The starting design was a 63-residue minibinder modelled against the pilus assembly protein CpaE from Actinomycetes.

Target sequence: MLVAAARQLRRLGVRWDPRPGDRFVVDQPEMADSVFWVSDFTIDVHEYGAEQILGFNGTTEWALDSVTLSDCVWLPREDQLRELLGARLVRLERAGDGWAVVTQIEGAETTTVGGDVETAYAQALLTALG

Starting binder sequence: QHLGLNLAVRLIKRKKGESYEEFMERIYSILRKYAKKNPSVEEMMLAPANEDPDYYLALIFAN

Predicted complex (target, then binder):
Amino acid sequence: MLVAAARQLRRLGVRWDPRPGDRFVVDQPEMADSVFWVSDFTIDVHEYGAEQILGFNGTTEWALDSVTLSDCVWLPREDQLRELLGARLVRLERAGDGWAVVTQIEGAETTTVGGDVETAYAQALLTALG
Amino acid sequence: QHLGLNLAVRLIKRKKGESYEEFMERIYSILRKYAKKNPSVEEMMLAPANEDPDYYLALIFAN
Repeated sequence: MLVAAARQLRRLGVRWDPRPGDRFVVDQPEMADSVFWVSDFTIDVHEYGAEQILGFNGTTEWALDSVTLSDCVWLPREDQLRELLGARLVRLERAGDGWAVVTQIEGAETTTVGGDVETAYAQALLTALG
Repeated sequence: QHLGLNLAVRLIKRKKGESYEEFMERIYSILRKYAKKNPSVEEMMLAPANEDPDYYLALIFAN
């Protein structure tokens, strides 16, 4: 999925609620070429907060650079793009070497084409929200 | 959705010569200490960029 399309989705009000398996990029020069994903490793502090942790005064370095939520751009997966399209989605079909997504927006069918399925879905969603 | 929680994103860098196992143990130690010092934290998640990363991002959800 193109990062530029993901930025437009965020601009149009698509919110990200991070869950395991979600992908994102960080809009900072040092990290812009890396795709991160939320691992299934989570820490529920309610399970740990009741116990005392001995030797807490470690000198372990903390994160040096600040990354804010506004620097993170969620890259929805194909299934997530389908969920966001919702009832607007009519069909996905093969179109030559690529894919066409047909949506119903305000009673009219619209077709968007992409070289891969995620791109086609992302463009359909941008059209629906634009 | 993490209802009403604030999200902070923190960067944790791998040290030179640190094995993956050592890195993960240190990350866990950092996050446990953070949670103890910050009782408003509800949940934390990790996000690598690859299978043997030089960085993890910690997604920290707090009141």

The binder's first strand made a backbone hydrogen bond with target Ala63, and its second strand paired with target Trp37, Ser39 and Ile43. Its helix covered a hydrophobic surface that included target Phe41, Ile43 and Trp62, while its third strand rested on target Phe24 and Phe36. All structures and outcomes here were computed, and none reflects a measured affinity. Each binder mutant was compared with the parent sequence, meaning the best design at that point.

With asparagine in place of Gln1, the predicted binding outcome against the parent sequence was a wash. Both amides only grazed target Asp17 from the binder's N-terminal loop. Binder Asn50 gained contact with target Val35, while binder Leu11 lost its backbone bond to target Ala63 and binder Tyr34 left target Trp62. The replacement was not kept.

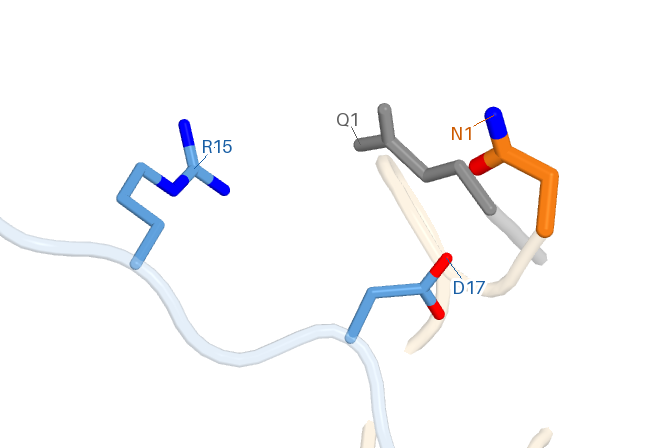
Asparagine in place of Gln1 near target Arg15 and Asp17, with the old side chain gray, the new one orange and target residues blue. Only one of the repeated predictions is pictured each time, with dashes for its possible hydrogen bonds; the text follows the consensus of the predictions, so the two can differ.

In the mutant with isoleucine in place of Leu31, predicted binding was weaker than in the parent sequence. The leucine had reached from the helix to target Ile43, and the mutant could not be placed reliably. Isoleucine is just as large and hydrophobic but branches nearer the backbone, which suggests that shape mattered here.

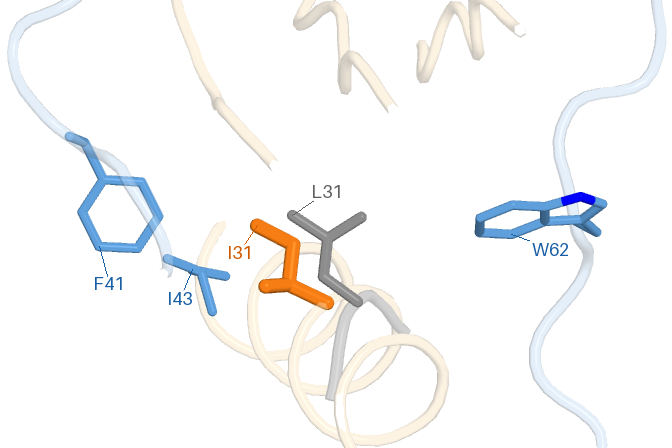
Isoleucine in place of Leu31, laid onto the earlier pose, with target Phe41, Ile43 and Trp62.

With threonine in place of Leu7, the modelled grip on the target tightened greatly. This first-strand position still lay against target Leu69, while binder Val9 gained contact with target Thr68 and binder Met45 with target Pro18. Threonine is smaller and well suited to strands, so it may have let this segment settle more closely. The mutant became the parent sequence.

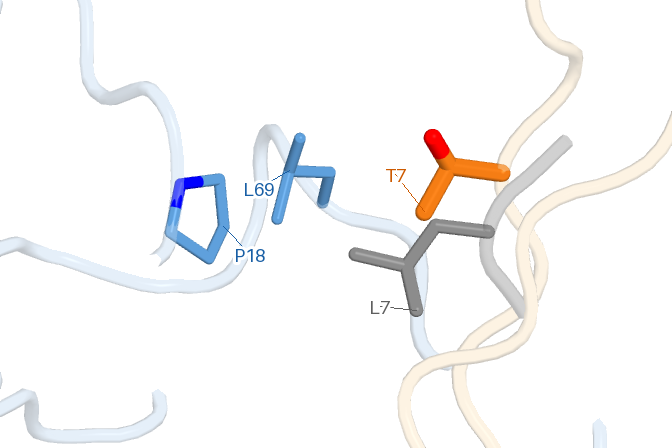
Threonine in place of Leu7, with target Pro18 and Leu69.

Aspartate in place of Ile12 sharply reduced predicted binding. The first-strand isoleucine had rested on target Trp62, and no dependable pose emerged without it. A short, charged side chain was probably a poor substitute beside the ring, where it would have to shed water with little in return.

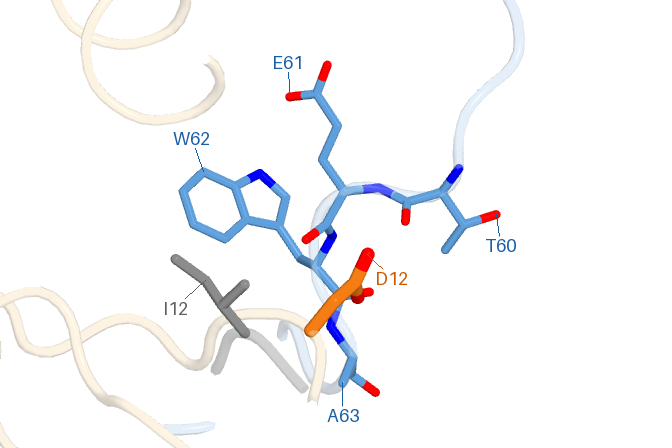
Aspartate in place of Ile12, laid onto the earlier pose, with target Glu61, Trp62 and Ala63.

The computed outcome for methionine in place of Val9 was a large loss. Valine had sat in the first strand against target Val67 and Thr68, whereas the mutant's position was uncertain. Both residues are hydrophobic, so methionine's extra length or weaker preference for strands may have been responsible.

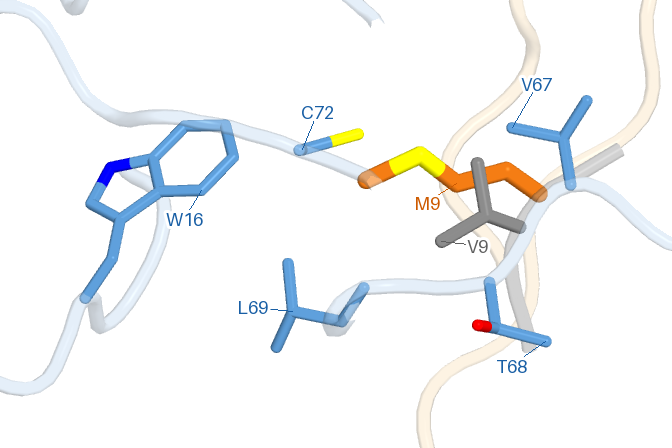
Methionine in place of Val9, with target Val67, Thr68, Leu69 and Cys72.

With leucine in place of Ala49, binding was predicted to be far weaker than in the parent sequence. The alanine, in the loop after the second strand, had touched target Phe36. The mutant had no convincing pose, possibly because there was little room for more than a methyl group.

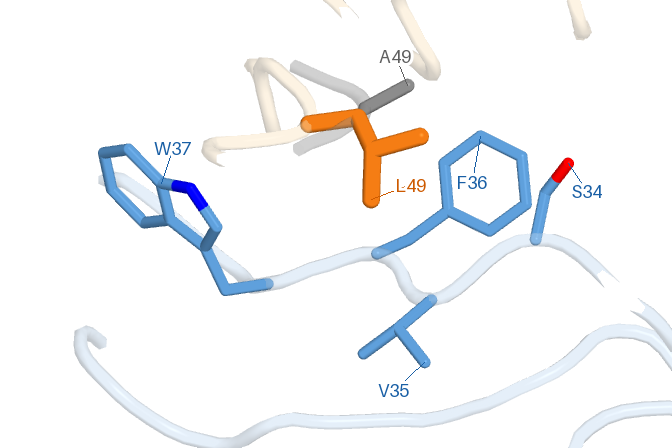
Leucine in place of Ala49, with target Ser34, Val35, Phe36 and Trp37.

With asparagine in place of Arg26, glutamate in place of Asn50 and methionine in place of Ile60, the predicted grip loosened greatly. Binder Asn50, in a loop, had bonded to the backbone of target Val35 and leaned on target Trp37. The helix arginine had only brushed target Phe56, as the third-strand isoleucine had target Trp62. The mutant could not be positioned with confidence, and no single replacement could be blamed.

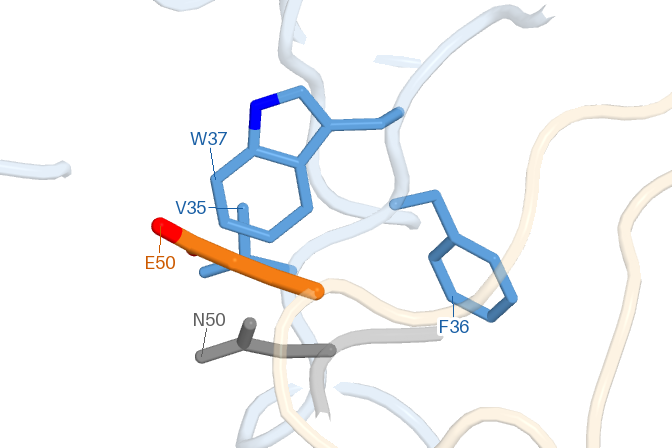
Glutamate in place of Asn50, laid onto the earlier pose, with target Val35, Phe36 and Trp37.

Asparagine in place of Gln1, now in a binder carrying Thr7, boosted predicted binding. The terminal residue still skimmed target Asp17 and now also target Arg19. Such faint contacts did not explain the gain, but the earlier neutral result suggests that the effect depended on the rest of the sequence. This replacement was carried forward.

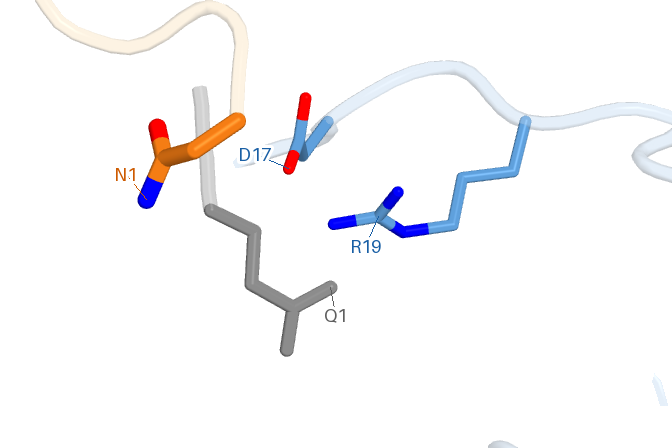
Asparagine in place of Gln1, with target Asp17 and Arg19.

For isoleucine in place of Met44, glutamate in place of Asn50 and lysine in place of Tyr55, the predicted outcome was a gain. Binder Asn50 had by now only a glancing contact with target Trp37. The glutamate lay against target Arg23, Val35 and Trp37, forming a salt bridge with the arginine and a backbone bond with the valine. On the second strand, binder Ile44 made a backbone bond with target Ile43 where methionine had packed against it. On the third, binder Lys55 kept the tyrosine's contact with target Phe36 and added a hydrogen bond to target Ser34, as its long carbon chain and polar tip allow.

Elsewhere, binder Thr7 and Leu46 gained hydrogen bonds to the backbone of target Leu69 and Phe41, respectively, while binder His2 lost one to target Pro18. All three replacements entered the parent sequence. The salt bridge plausibly helped, but it was never tested alone, and the same glutamate had been part of a losing combination.

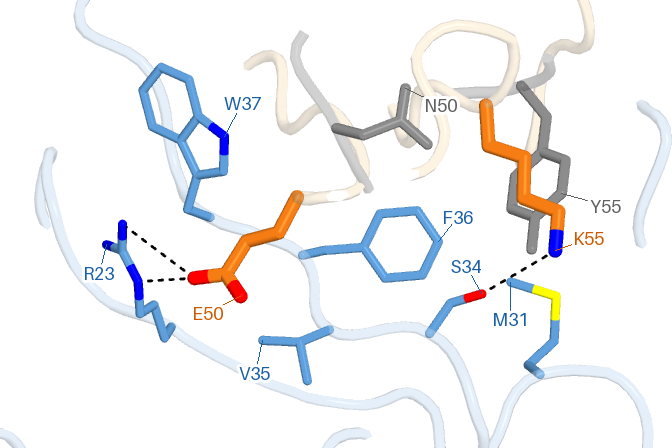
Glutamate in place of Asn50 and lysine in place of Tyr55, with target Arg23, Ser34, Val35, Phe36 and Trp37.

In the mutant with tryptophan in place of Ala49, modelled binding was much weaker than in the parent sequence. The loop residue kept its contact with target Phe36 and reached target Ser34, but the binder shifted and its first strand lost contacts with target Ala63, Leu69 and Cys72. As with leucine, bulk here seemed incompatible with the original seating.

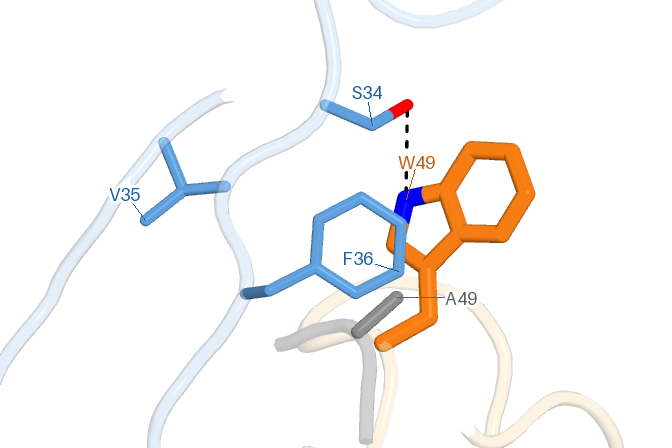
Tryptophan in place of Ala49, with target Ser34, Val35 and Phe36.

With leucine in place of Arg10, phenylalanine in place of Ile30 and aspartate in place of Lys33, the computed grip loosened. The first-strand arginine had lain along target Trp62 and Ser66, whereas leucine merely grazed target Ala63. Helix positions 30 and 33 kept their respective partners, target Trp62 and Ile53. Losing the arginine's long reach is one plausible cause, although the three effects could not be separated.

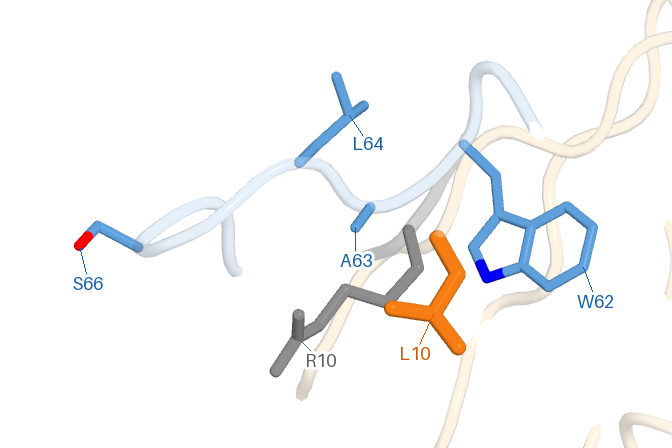
Leucine in place of Arg10, with target Trp62, Ala63 and Ser66.

Tyrosine in place of Ile12 reduced predicted binding. The ring settled on target Thr59 and Thr60 instead of Trp62, and neighbouring binder Arg10 and Leu11 lost their packing on target Trp62 and Ala63. New contacts elsewhere evidently did not compensate. Together with the aspartate result, this pointed to a preference for a compact aliphatic side chain.

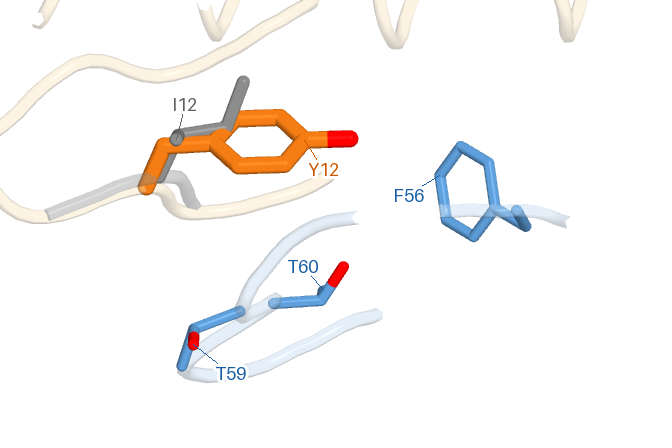
Tyrosine in place of Ile12, the old binder laid onto the new pose, with target Phe56, Thr59 and Thr60.

The predicted outcome for glycine in place of Arg26 was a loss. In this parent sequence, the arginine formed a salt bridge from the helix to target Glu61. Glycine made no lasting contact, and the binder's first strand lost interactions with target Trp62, Ala63 and Cys72. Both the missing charge and glycine's tendency to destabilize helices may have contributed.

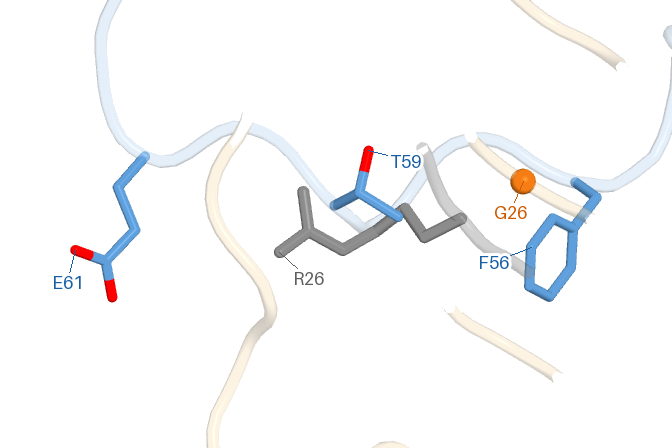
Glycine in place of Arg26, with target Phe56, Thr59 and Glu61.

With tyrosine in place of Leu31, the expected bond with the target was far weaker than in the parent sequence. Leucine had spanned target Ile43 and Trp62, but tyrosine kept only the former. The binder moved, gaining some contacts while losing first-strand hydrogen bonds to target Ala63 and Leu69. The rigid ring probably did not fit the space that leucine had filled.

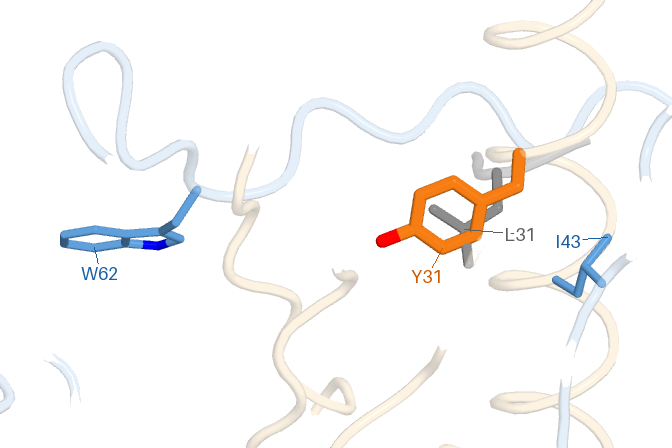
Tyrosine in place of Leu31, with target Ile43 and Trp62.

The modelled grip of the mutant with tryptophan in place of Leu31 loosened greatly. No trustworthy pose showed how the larger ring would meet target Ile43 and Trp62. An isomer and two aromatics had all fared worse than leucine, suggesting that the site was sensitive to both shape and size.

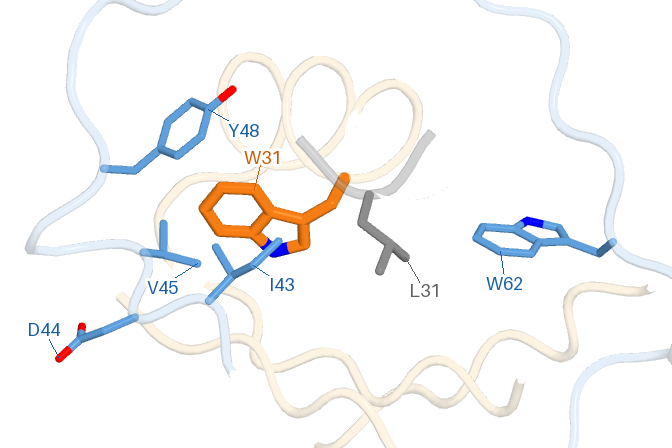
Tryptophan in place of Leu31, laid onto the earlier pose, with target Ile43, Val45, Tyr48 and Trp62.

Leucine in place of Tyr34 reduced computed binding. The helix tyrosine had rested against target Trp62, while leucine only brushed target Ile53. First-strand hydrogen bonds to target Ala63 and Leu69 also disappeared. Unlike binder position 31 a turn away, this site appeared to benefit from an aromatic ring's reach and flat face.

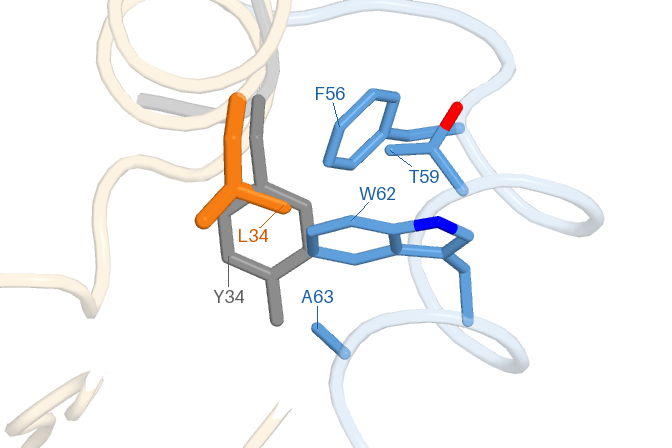
Leucine in place of Tyr34, the old binder laid onto the new pose, with target Phe56, Trp62 and Ala63.

For aspartate in place of Arg32, arginine in place of Lys33 and lysine in place of Ile44, the predicted outcome was a heavy loss. On the helix, binder Arg32 had lain on target Tyr48 and formed a salt bridge with target Glu51, and binder Lys33 had touched target Ile53. Binder Ile44 had paired with the backbone of target Ile43. Repulsion between the aspartate and target Glu51 may have hurt, but with three replacements and no reliable pose, the cause remained open.

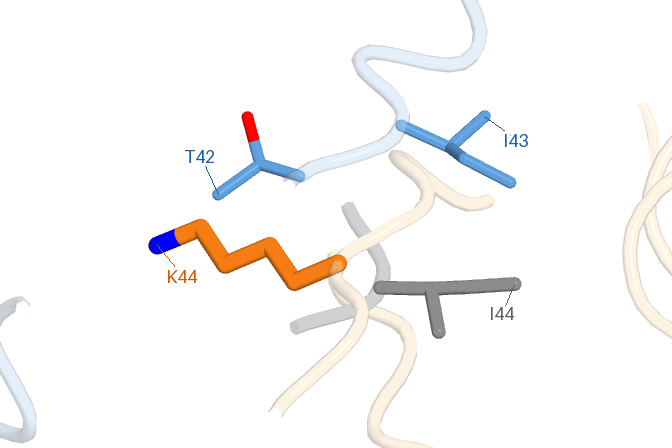
Lysine in place of Ile44, laid onto the earlier pose, with target Thr42 and Ile43.

With tyrosine in place of Asn1, valine in place of His2 and valine in place of Leu59, predicted binding was much weaker than in the parent sequence. Binder His2 had hydrogen-bonded to target Asp17, which the asparagine scarcely reached, and the third-strand leucine had met target Phe24. The mutant's placement was unresolved. Valine lacks both histidine's polar groups and leucine's length, so either change could have mattered, as could the added tyrosine.

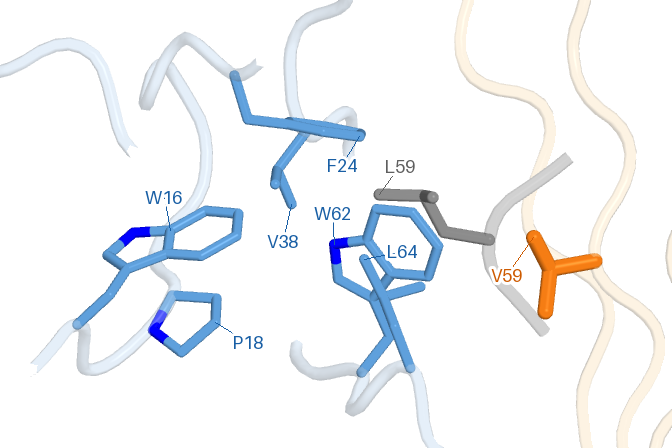
Valine in place of Leu59, with target Pro18, Phe24 and Val38.

With arginine in place of Glu43, the predicted grip loosened. The second-strand glutamate had made only light contact with target Thr42, Ile43 and Val45. Arginine settled on target Thr42 and formed a salt bridge with target Asp44, but binder His2 lost its backbone bond to target Asp17 and binder Lys33 left target Ile53. The local contacts looked favorable and did not explain the result.

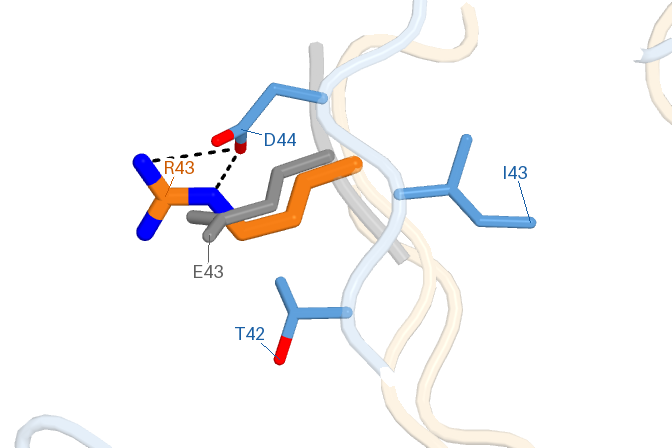
Arginine in place of Glu43, with target Thr42, Ile43 and Asp44.

The best design overall carried asparagine in place of Gln1, threonine in place of Leu7, isoleucine in place of Met44, glutamate in place of Asn50 and lysine in place of Tyr55. It was predicted to bind far better than the start, and its interface was modelled with confidence.

Final binder sequence: NHLGLNTAVRLIKRKKGESYEEFMERIYSILRKYAKKNPSVEEIMLAPAEEDPDKYLALIFAN

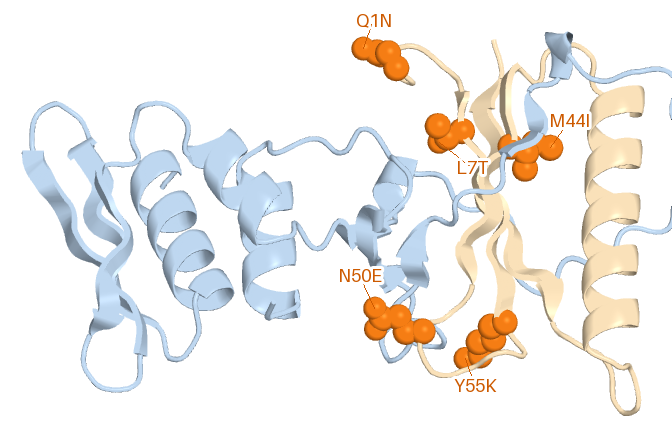
The whole final complex, with the target pale blue, the binder pale orange and the side chains that differ from the start as orange spheres.

The predictions favored a binder that paired backbones with two stretches of the target: the first strand with target Ala63 and Val67, and the second strand and following loop with target Val35 through Val45. Compact, branched side chains suited the first strand, with threonine at binder position 7, valine at 9 and isoleucine at 12. Around target Trp62, the preferred binder kept leucine at 31 and tyrosine at 34, supported by its Arg10 and Ile30. Binder position 49 did best as a small alanine against target Phe36.

Among polar contacts, the predictions favored binder Arg26 opposite target Glu61. Binder His2, Arg32, Glu50 and Lys55, facing target Asp17, Glu51, Arg23 and Ser34 respectively, had support only from combined replacements. The changes to avoid in the binder were extra bulk at 9, 31 or 49, altered branching at 31, an acidic or aromatic residue at 12, and removal of the arginine at 26 or the ring at 34. Arginine at binder position 43 was also disfavored, despite the salt bridge it added.